The target is 2-amino-4-hydroxy-6-hydroxymethyldihydropteridine pyrophosphokinase, a folate biosynthesis enzyme, from Planctomycetota.

Target sequence: MSAIACIGLGSNLQDRRANIDGALVHIGRTPGITVLKVSQYHTTAPVGGPVGQPYFLNAAALLDTSLDARGLLSALLAIEHALGRDRSRELRHGPRIIDLDILLYGSAIVNEPGLRIPHPHLHERAFALAPLAELAPQMLHPELHQTIECLLANLPPGKMH

Starting minibinder, 63 residues: GLTKSQKMKLIADRFKALYDEFYDKVEAGELGLSEEEADKIYAKMQKIFDKLWEIHDKLKAAE

Predicted complex (target, then binder):
């Protein structure tokens, strides 16, 4: 059984484009995952968090996956590690080499230790909604019952930085 | 016995725990800091954390 998953990709350390490109290569080589679409890469100014933090590069991707949500999470964490991410050497909301997040997994609603789907902040983050709207503007948020493009359009102006 | 780099990792781990505690108190509103004030402190703590890991890496390379 396969599902359509939406993921967010982010990087604000080192060669940000190479990090996201590398993540997508690893994702596409993962058994049970096919990369269907990838958004353009968006430069996002840091809003909040450490002053002087490097700018983020953010993207979204649509995946066809036979992995369940937990299996997909495990695969994404393994890819982060393969790219050199070491979470023990990061501070919360600080710079990181690569960030791979599950934004949506079909119409599933999951609330388990270490796994929240839809991503709990998706609806308030332009850096996730904008690239995802390029790929699947009509996809519904299963908890909010609004499309991705509606969520993006309804963001307060301060959330659009 | 721990190596010098392993001792440095322990210091970095303790600093991270302190950062997490500070972060939680800011989010709970317990410290009366504006977002701008908190962001400046986060930046200083990030610089310290980066330095701790830089020292760790140098010690490990010498081992």
């Amino acid at each position: 059984m396969s599902a359509i998953a939406c993921i967010g990709l982010g990087s604000n350390l080192q060669d940000r484009r190479a990090n996201i490109d590398g993540a997508l290569v690893h994702i596409g080589r993962t058994p049970g995952i096919t990369v269907l679409k990838v958004s353009q890469y968006h430069t996002t100014a840091p809003v909040g968090g450490p002053v002087g933090q490097p700018y983020f590069l953010n993207a979204a991707a649509l995946l066809d996956t036979s992995l369940d949500a937990r299996g997909l999470l495990s695969a994404l964490l393994a890819i982060e590690h393969a790219l050199g991410r070491d979470r023990s050497r990061e501070l919360r909301h600080g710079p990181r080499i690569i960030d791979l997040d599950i934004l949506l997994y079909g119409s599933a609603i999951v609330n388990e230790p270490g796994l929240r789907i839809p991503h709990p902040h998706l609806h308030e983050r332009a850096f996730a909604l904008a690239p995802l709207a390029e790929l699947a503007p009509q996809m519904l948020h299963p908890e909010l019952h609004q499309t991705i493009e509606c969520l993006l359009a309804n963001l307060p102006p301060g959330k659009m930085h | 016995g721990l190596t010098k780099s392993q001792k440095m990792k322990l210091i970095a781990d303790r600093f991270k725990a302190l950062y997490d505690e500070f972060y939680d108190k800011v989010e709970a509103g317990e410290l009366g800091l504006s977002e701008e004030e908190a962001d400046k402190i986060y930046a200083k703590m990030q610089k310290i954390f980066d330095k701790l890991w830089e020292i760790h890496d140098k010690l490990k390379a010498a081992e």

The site consists of two target loops. G48 to V51 is small and nonpolar, while R87 to P95 surrounds the hydrophobic L91 with charged and polar side chains. Binder helix 1 meets the longer loop, and helix 2 reaches both. Every complex here is modeled, and every binding outcome is a prediction rather than a measurement.

The first candidate changes E to K at position 35 and D to M at position 39. Binder E35 has no stable contact, while D39 rests against target V51 and shares a backbone hydrogen bond with it. The pair is predicted to be helpful and is kept. M39 preserves those contacts and adds target G48. Methionine plausibly suits this nonpolar loop better than a carboxylate, though neither substitution is tested alone.

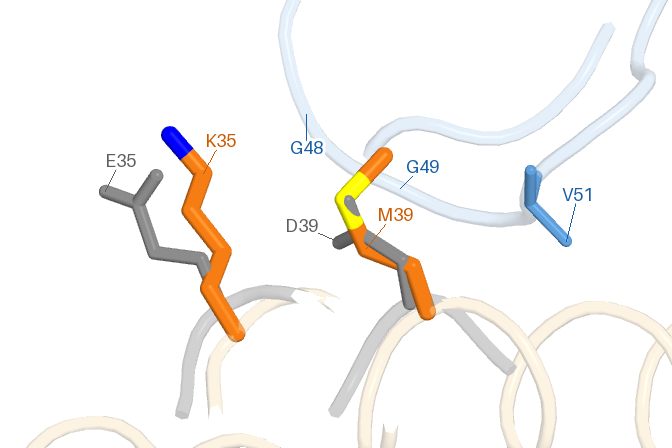
D to M at position 39 and E to K at position 35, with old side chains gray, new ones orange, and target G48, G49 and V51 blue. In every panel, a dashed line is a polar contact in that particular model; the text follows the consensus of the predictions, so the two can differ.

Next come Y to L at position 19 and D to G at position 24. Y19 lies against target L91 and R92 and hydrogen-bonds to the R92 backbone, while D24 forms a salt bridge with that arginine. The candidate is far inferior by the score and is dropped. It has no reliable placement, and either loss could be responsible.

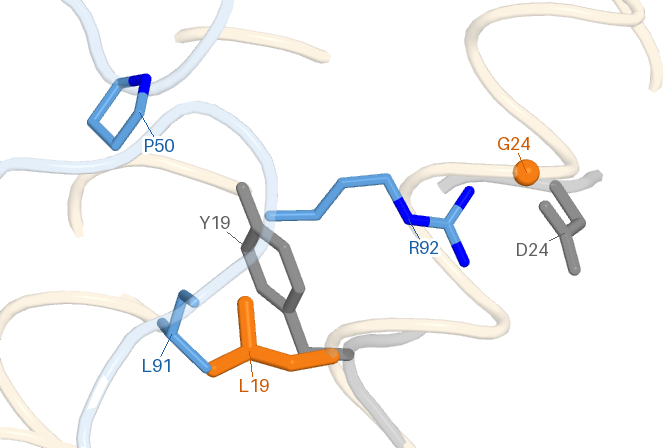
Y to L at position 19 and D to G at position 24, overlaid on the earlier pose with target P50, L91 and R92.

D to K at position 57 replaces a salt-bridge partner of target R89. This is expected to hurt, so D57 stays. The lysine sits near the arginine, probably turning attraction into repulsion.

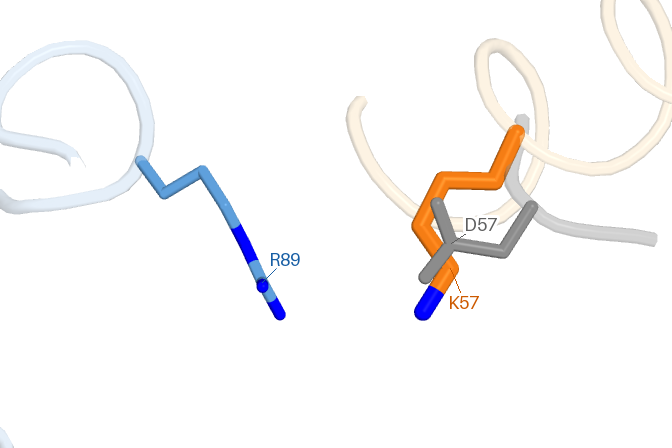
D to K at position 57, with target R89.

Y to L at position 19 now appears alone, removing the ring beside target L91 and R92. It is predicted to diminish binding sharply and is discarded. The model cannot settle on a pose, which suggests that a smaller hydrophobe cannot replace tyrosine's broad ring and hydrogen bond.

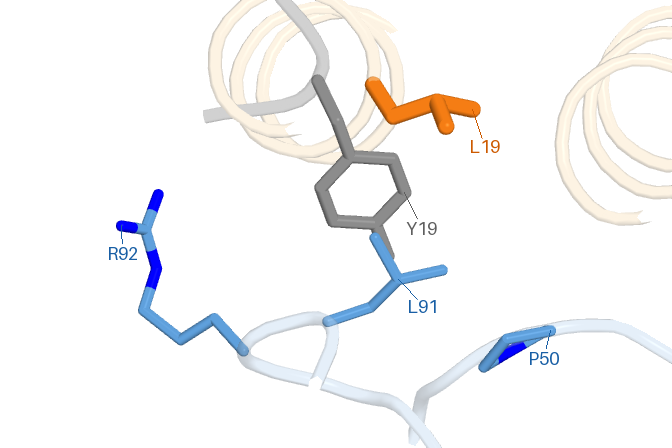
Y to L at position 19, with target P50, L91 and R92.

Another candidate pairs M to Q at position 39 with W to R at position 53. M39 touches target G48 and V51, and W53 lies against target R89. It underperforms in silico, and the incumbent stands. Q39 keeps the backbone bond but trades its packing for a hydrogen bond to the target G49 backbone. R53 still touches target R89, now with a like charge. Lost packing and repulsion are both plausible costs.

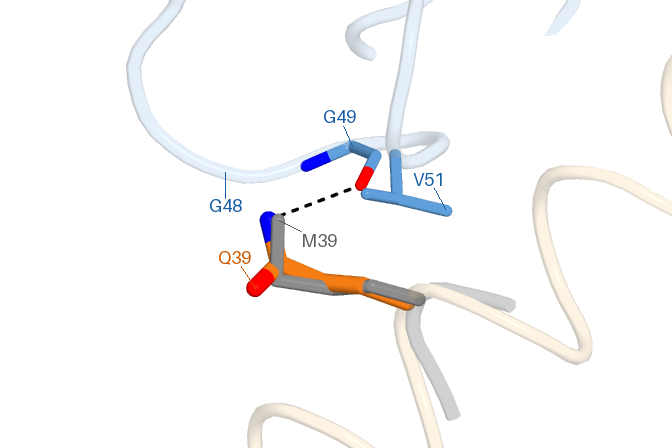
M to Q at position 39, with target G48, G49 and V51.

Q to Y at position 46 comes with D to E at position 57. Q46 nestles among target P50, L91 and P95, and D57 pairs with target R89. The combination is predicted to be very harmful and is rejected. No dependable pose emerges. Since glutamate retains the charge, crowding by tyrosine is the likelier cause, though unproven.

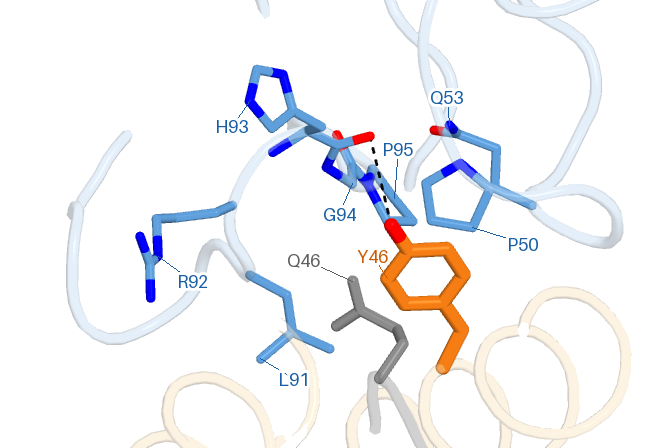
Q to Y at position 46, with target P50, Q53 and L91 through P95.

The next substitutions are K to Q at position 16, A to E at position 43 and M to I at position 45. K16 touches target S88 and L91 and bonds to the E90 backbone. A43 sits against target P50 and V51, and M45 grazes target L91. The set is expected to hurt badly and is dropped. Its placement is uncertain, perhaps because glutamate fits the nonpolar loop poorly or because the lysine is missed.

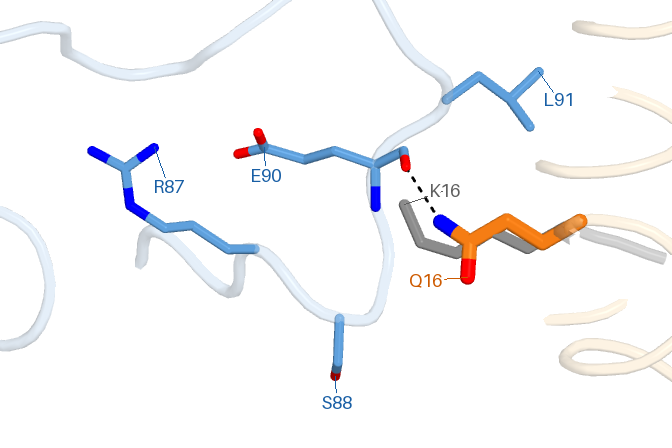
K to Q at position 16, with target R87, S88, E90 and L91.

M to Q at position 8, Y to L at position 23 and H to N at position 56 follow. Of these, only Y23 steadily contacts the target, lying against R92 and H93 and hydrogen-bonding to the latter. The candidate outperforms in silico and becomes the incumbent. L23 keeps the packing, binder E27 now bonds to target H93, and binder K16 bonds to the target R87 backbone. Leucine may make room for E27, but the other substitutions could also contribute.

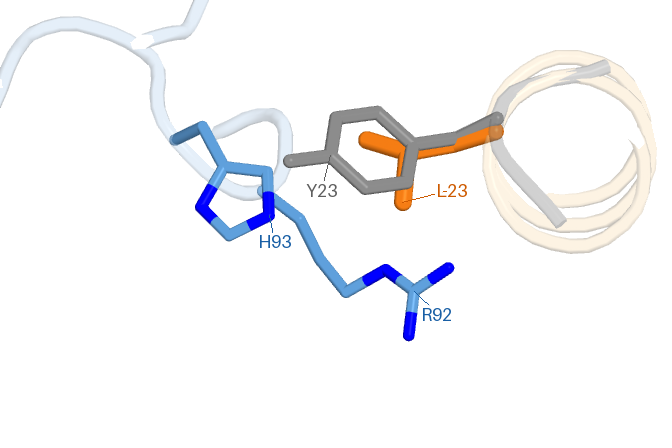
Y to L at position 23, with target R92 and H93.

K to F at position 16, Y to F at position 19 and E to K at position 27 all replace hydrogen-bonding residues. K16 bonds to the target backbone at R87 and E90, Y19 to the target backbone at R92, and E27 to target H93. The candidate is far inferior by the score and is set aside. It lacks a trustworthy pose, consistent with these polar groups helping to position helix 1.

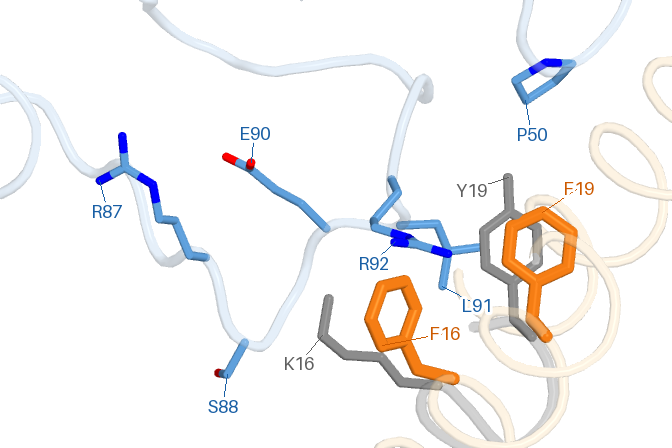
K to F at position 16 and Y to F at position 19, overlaid on the earlier pose with target R87, S88, E90, L91 and R92.

Next are Y to Q at position 19, L to Y at position 23 and Y to L at position 42. Y19 contacts target L91 and R92, L23 meets target R92 and H93, and Y42 covers target G49 and P50. Predicted binding diminishes greatly, and nothing is kept. No clear pose results. Earlier designs accommodate Y23, so the two removed rings are the stronger suspects.

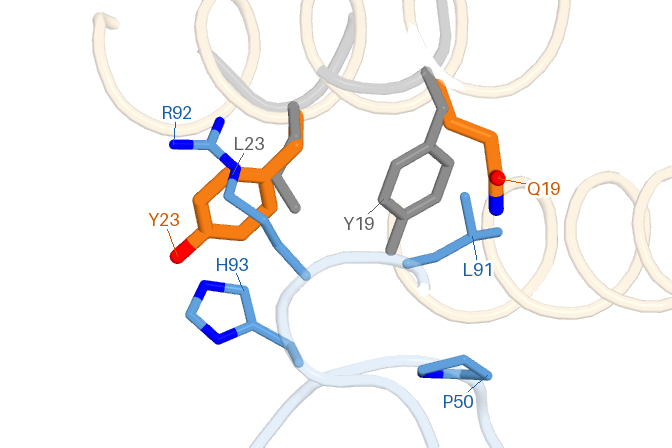
Y to Q at position 19 and L to Y at position 23, overlaid on the earlier pose with target P50, L91, R92 and H93.

L to V at position 23, E to A at position 27 and A to N at position 43 involve both loops. L23 touches target R92 and H93, E27 bonds to that histidine, and A43 meets target P50 and V51. The set underperforms heavily in silico and is dropped. V23 keeps its contacts, but A27 disengages and N43 touches only target P50. Binder M39 loses its backbone bond, and Y42 and Q46 lose some packing, suggesting that asparagine pushes the short loop away.

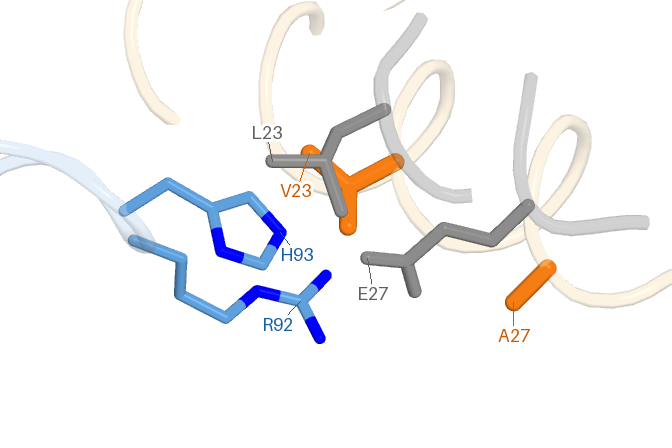
L to V at position 23 and E to A at position 27, with target R92 and H93.

L to F at position 23 and A to V at position 43 enlarge residues facing, respectively, target R92 and H93 and target P50 and V51. This is predicted to be very harmful, so the incumbent remains. Both keep their partners, and some packing is gained elsewhere, but the hydrogen bonds from E27 to target H93 and from M39 to target V51 vanish. Binder Y42 also leaves target G49. Extra bulk may disturb the fit at both loops.

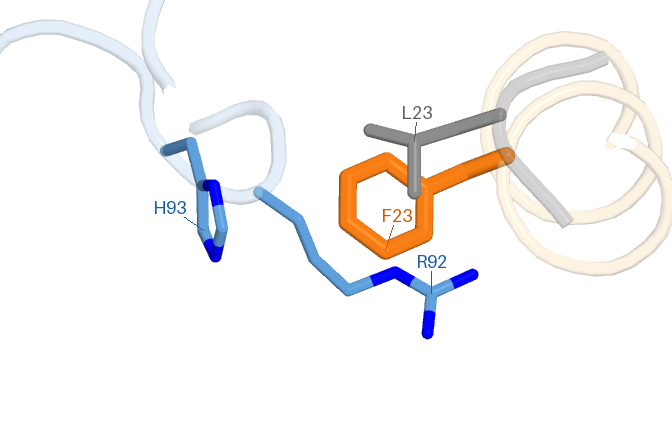
L to F at position 23, with target R92 and H93.

L to Y at position 23 and M to D at position 39 restore starting residues, alongside A to S at position 43. L23 contacts target R92 and H93, M39 target G48 and V51, and A43 target P50 and V51. The candidate is expected to hurt greatly and is discarded. Y23 takes over the bond to target H93 from E27, D39 touches target V51 without the backbone bond, and S43 only brushes the loop. Even a small polar residue may fit poorly at position 43, although the reversions confound this reading.

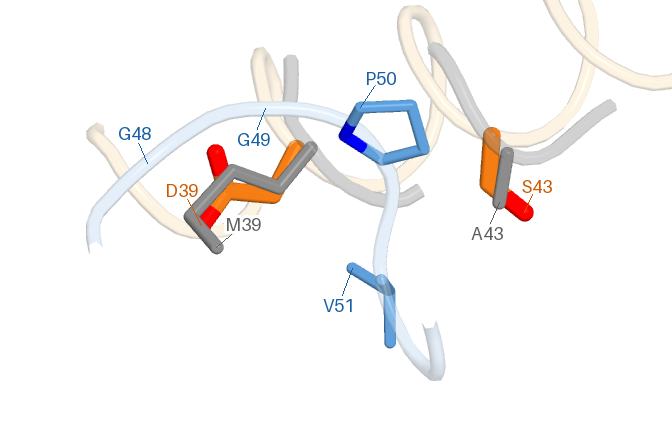
M to D at position 39 and A to S at position 43, with target G48 through V51.

Another candidate carries K to R at position 16, L to Q at position 23 and A to Q at position 43. K16 and L23 engage the longer target loop, and A43 the shorter. It is far inferior by the score and is not kept. Without a reliable pose the cause is unclear, though it again fits a preference for alanine at position 43.

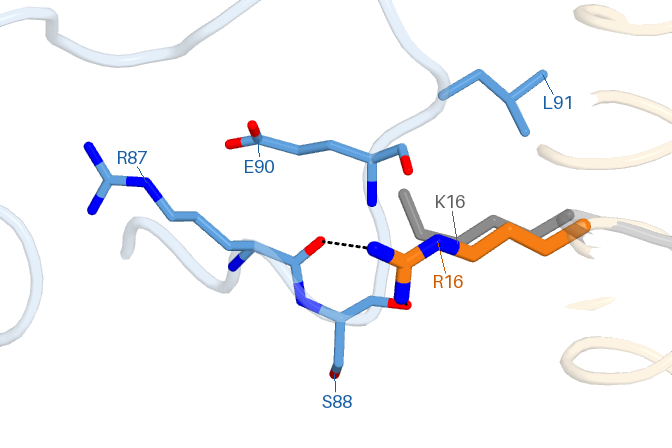
K to R at position 16, with target R87, S88, E90 and L91.

Y to N at position 42 replaces the ring over target G49 and P50. It is predicted to diminish binding steeply, so Y42 stays. The binder can no longer be placed with confidence. Glycine and proline offer a good seat for an aromatic face, which asparagine probably cannot cover.

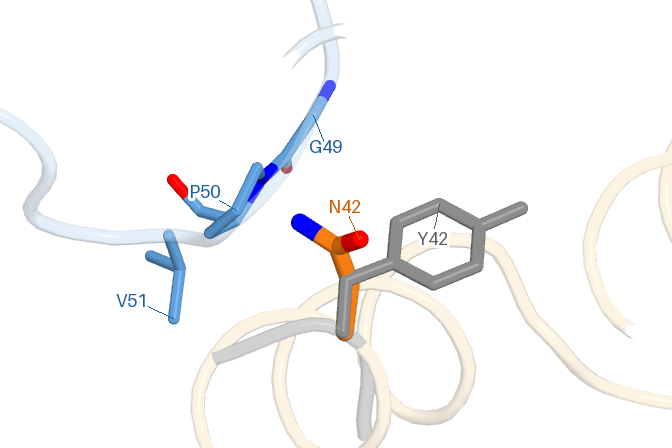
Y to N at position 42, overlaid on the earlier pose with target G49, P50 and V51.

M to Y at position 45 alters a residue that only grazes target L91. It is predicted to boost binding and is adopted. Y45 is just as marginal a contact, and binder K16 loses its bond to the target R87 backbone, so the contacts do not explain the gain.

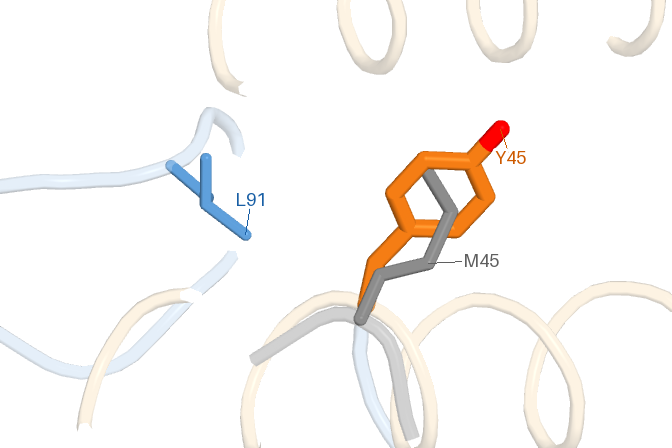
M to Y at position 45, with target L91.

K to D at position 40, Q to I at position 46 and W to E at position 53 all fall on helix 2. K40 brushes target V51, Q46 contacts target P50, L91 and P95, and W53 rests on target R89. The set underperforms severely in silico and is rejected. No convincing pose forms. Branched isoleucine may fit poorly between the loops, or the tryptophan surface may be missed, but the effects cannot be separated.

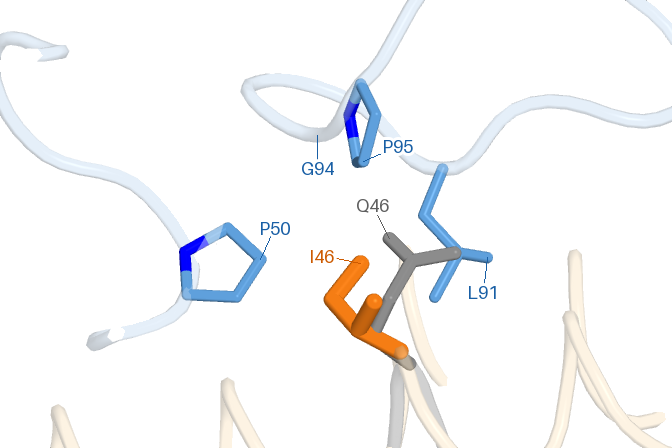
Q to I at position 46, overlaid on the earlier pose with target P50, L91, G94 and P95.

The best design carries Q8, L23, K35, M39, Y45 and N56. It is far superior to the start by the score, and its interface is predicted with confidence.

Final sequence: GLTKSQKQKLIADRFKALYDEFLDKVEAGELGLSKEEAMKIYAKYQKIFDKLWEINDKLKAAE

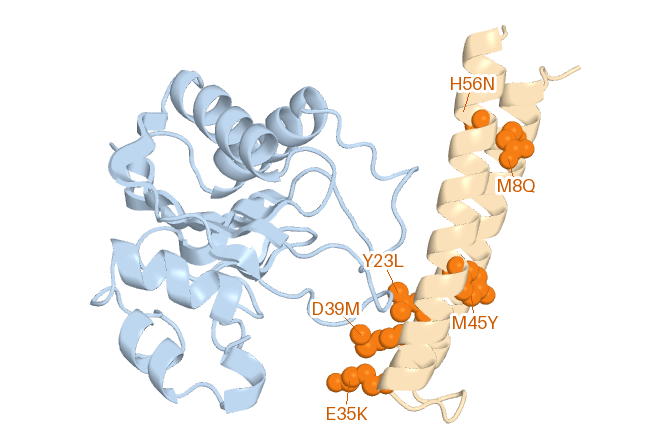
The final complex, with the target pale blue, the binder pale orange and side chains that differ from the start as orange spheres.

The predictions favor a binder that holds both loops. Single substitutions give the clearest support for tyrosine at position 19 against target L91 and R92, tyrosine at position 42 over target G49 and P50, and an acid at position 57 beside target R89. Tyrosine is also favored at position 45, for unclear reasons.

Combined substitutions suggest, less firmly, lysine at position 16 for backbone hydrogen bonding, leucine at 23 with glutamate at 27 around target H93, and glutamine at 46 between the loops. They also point to methionine at 39 and a small alanine at 43 along the nonpolar loop, and tryptophan at 53 against target R89. In the model, binder D20 and D24 pair with target R92 and binder F49 covers target R89 to L91, though none is tested alone. The predictions disfavor removing the rings at positions 19 and 42, placing positive charge near target R89, and adding bulk or polarity at position 43.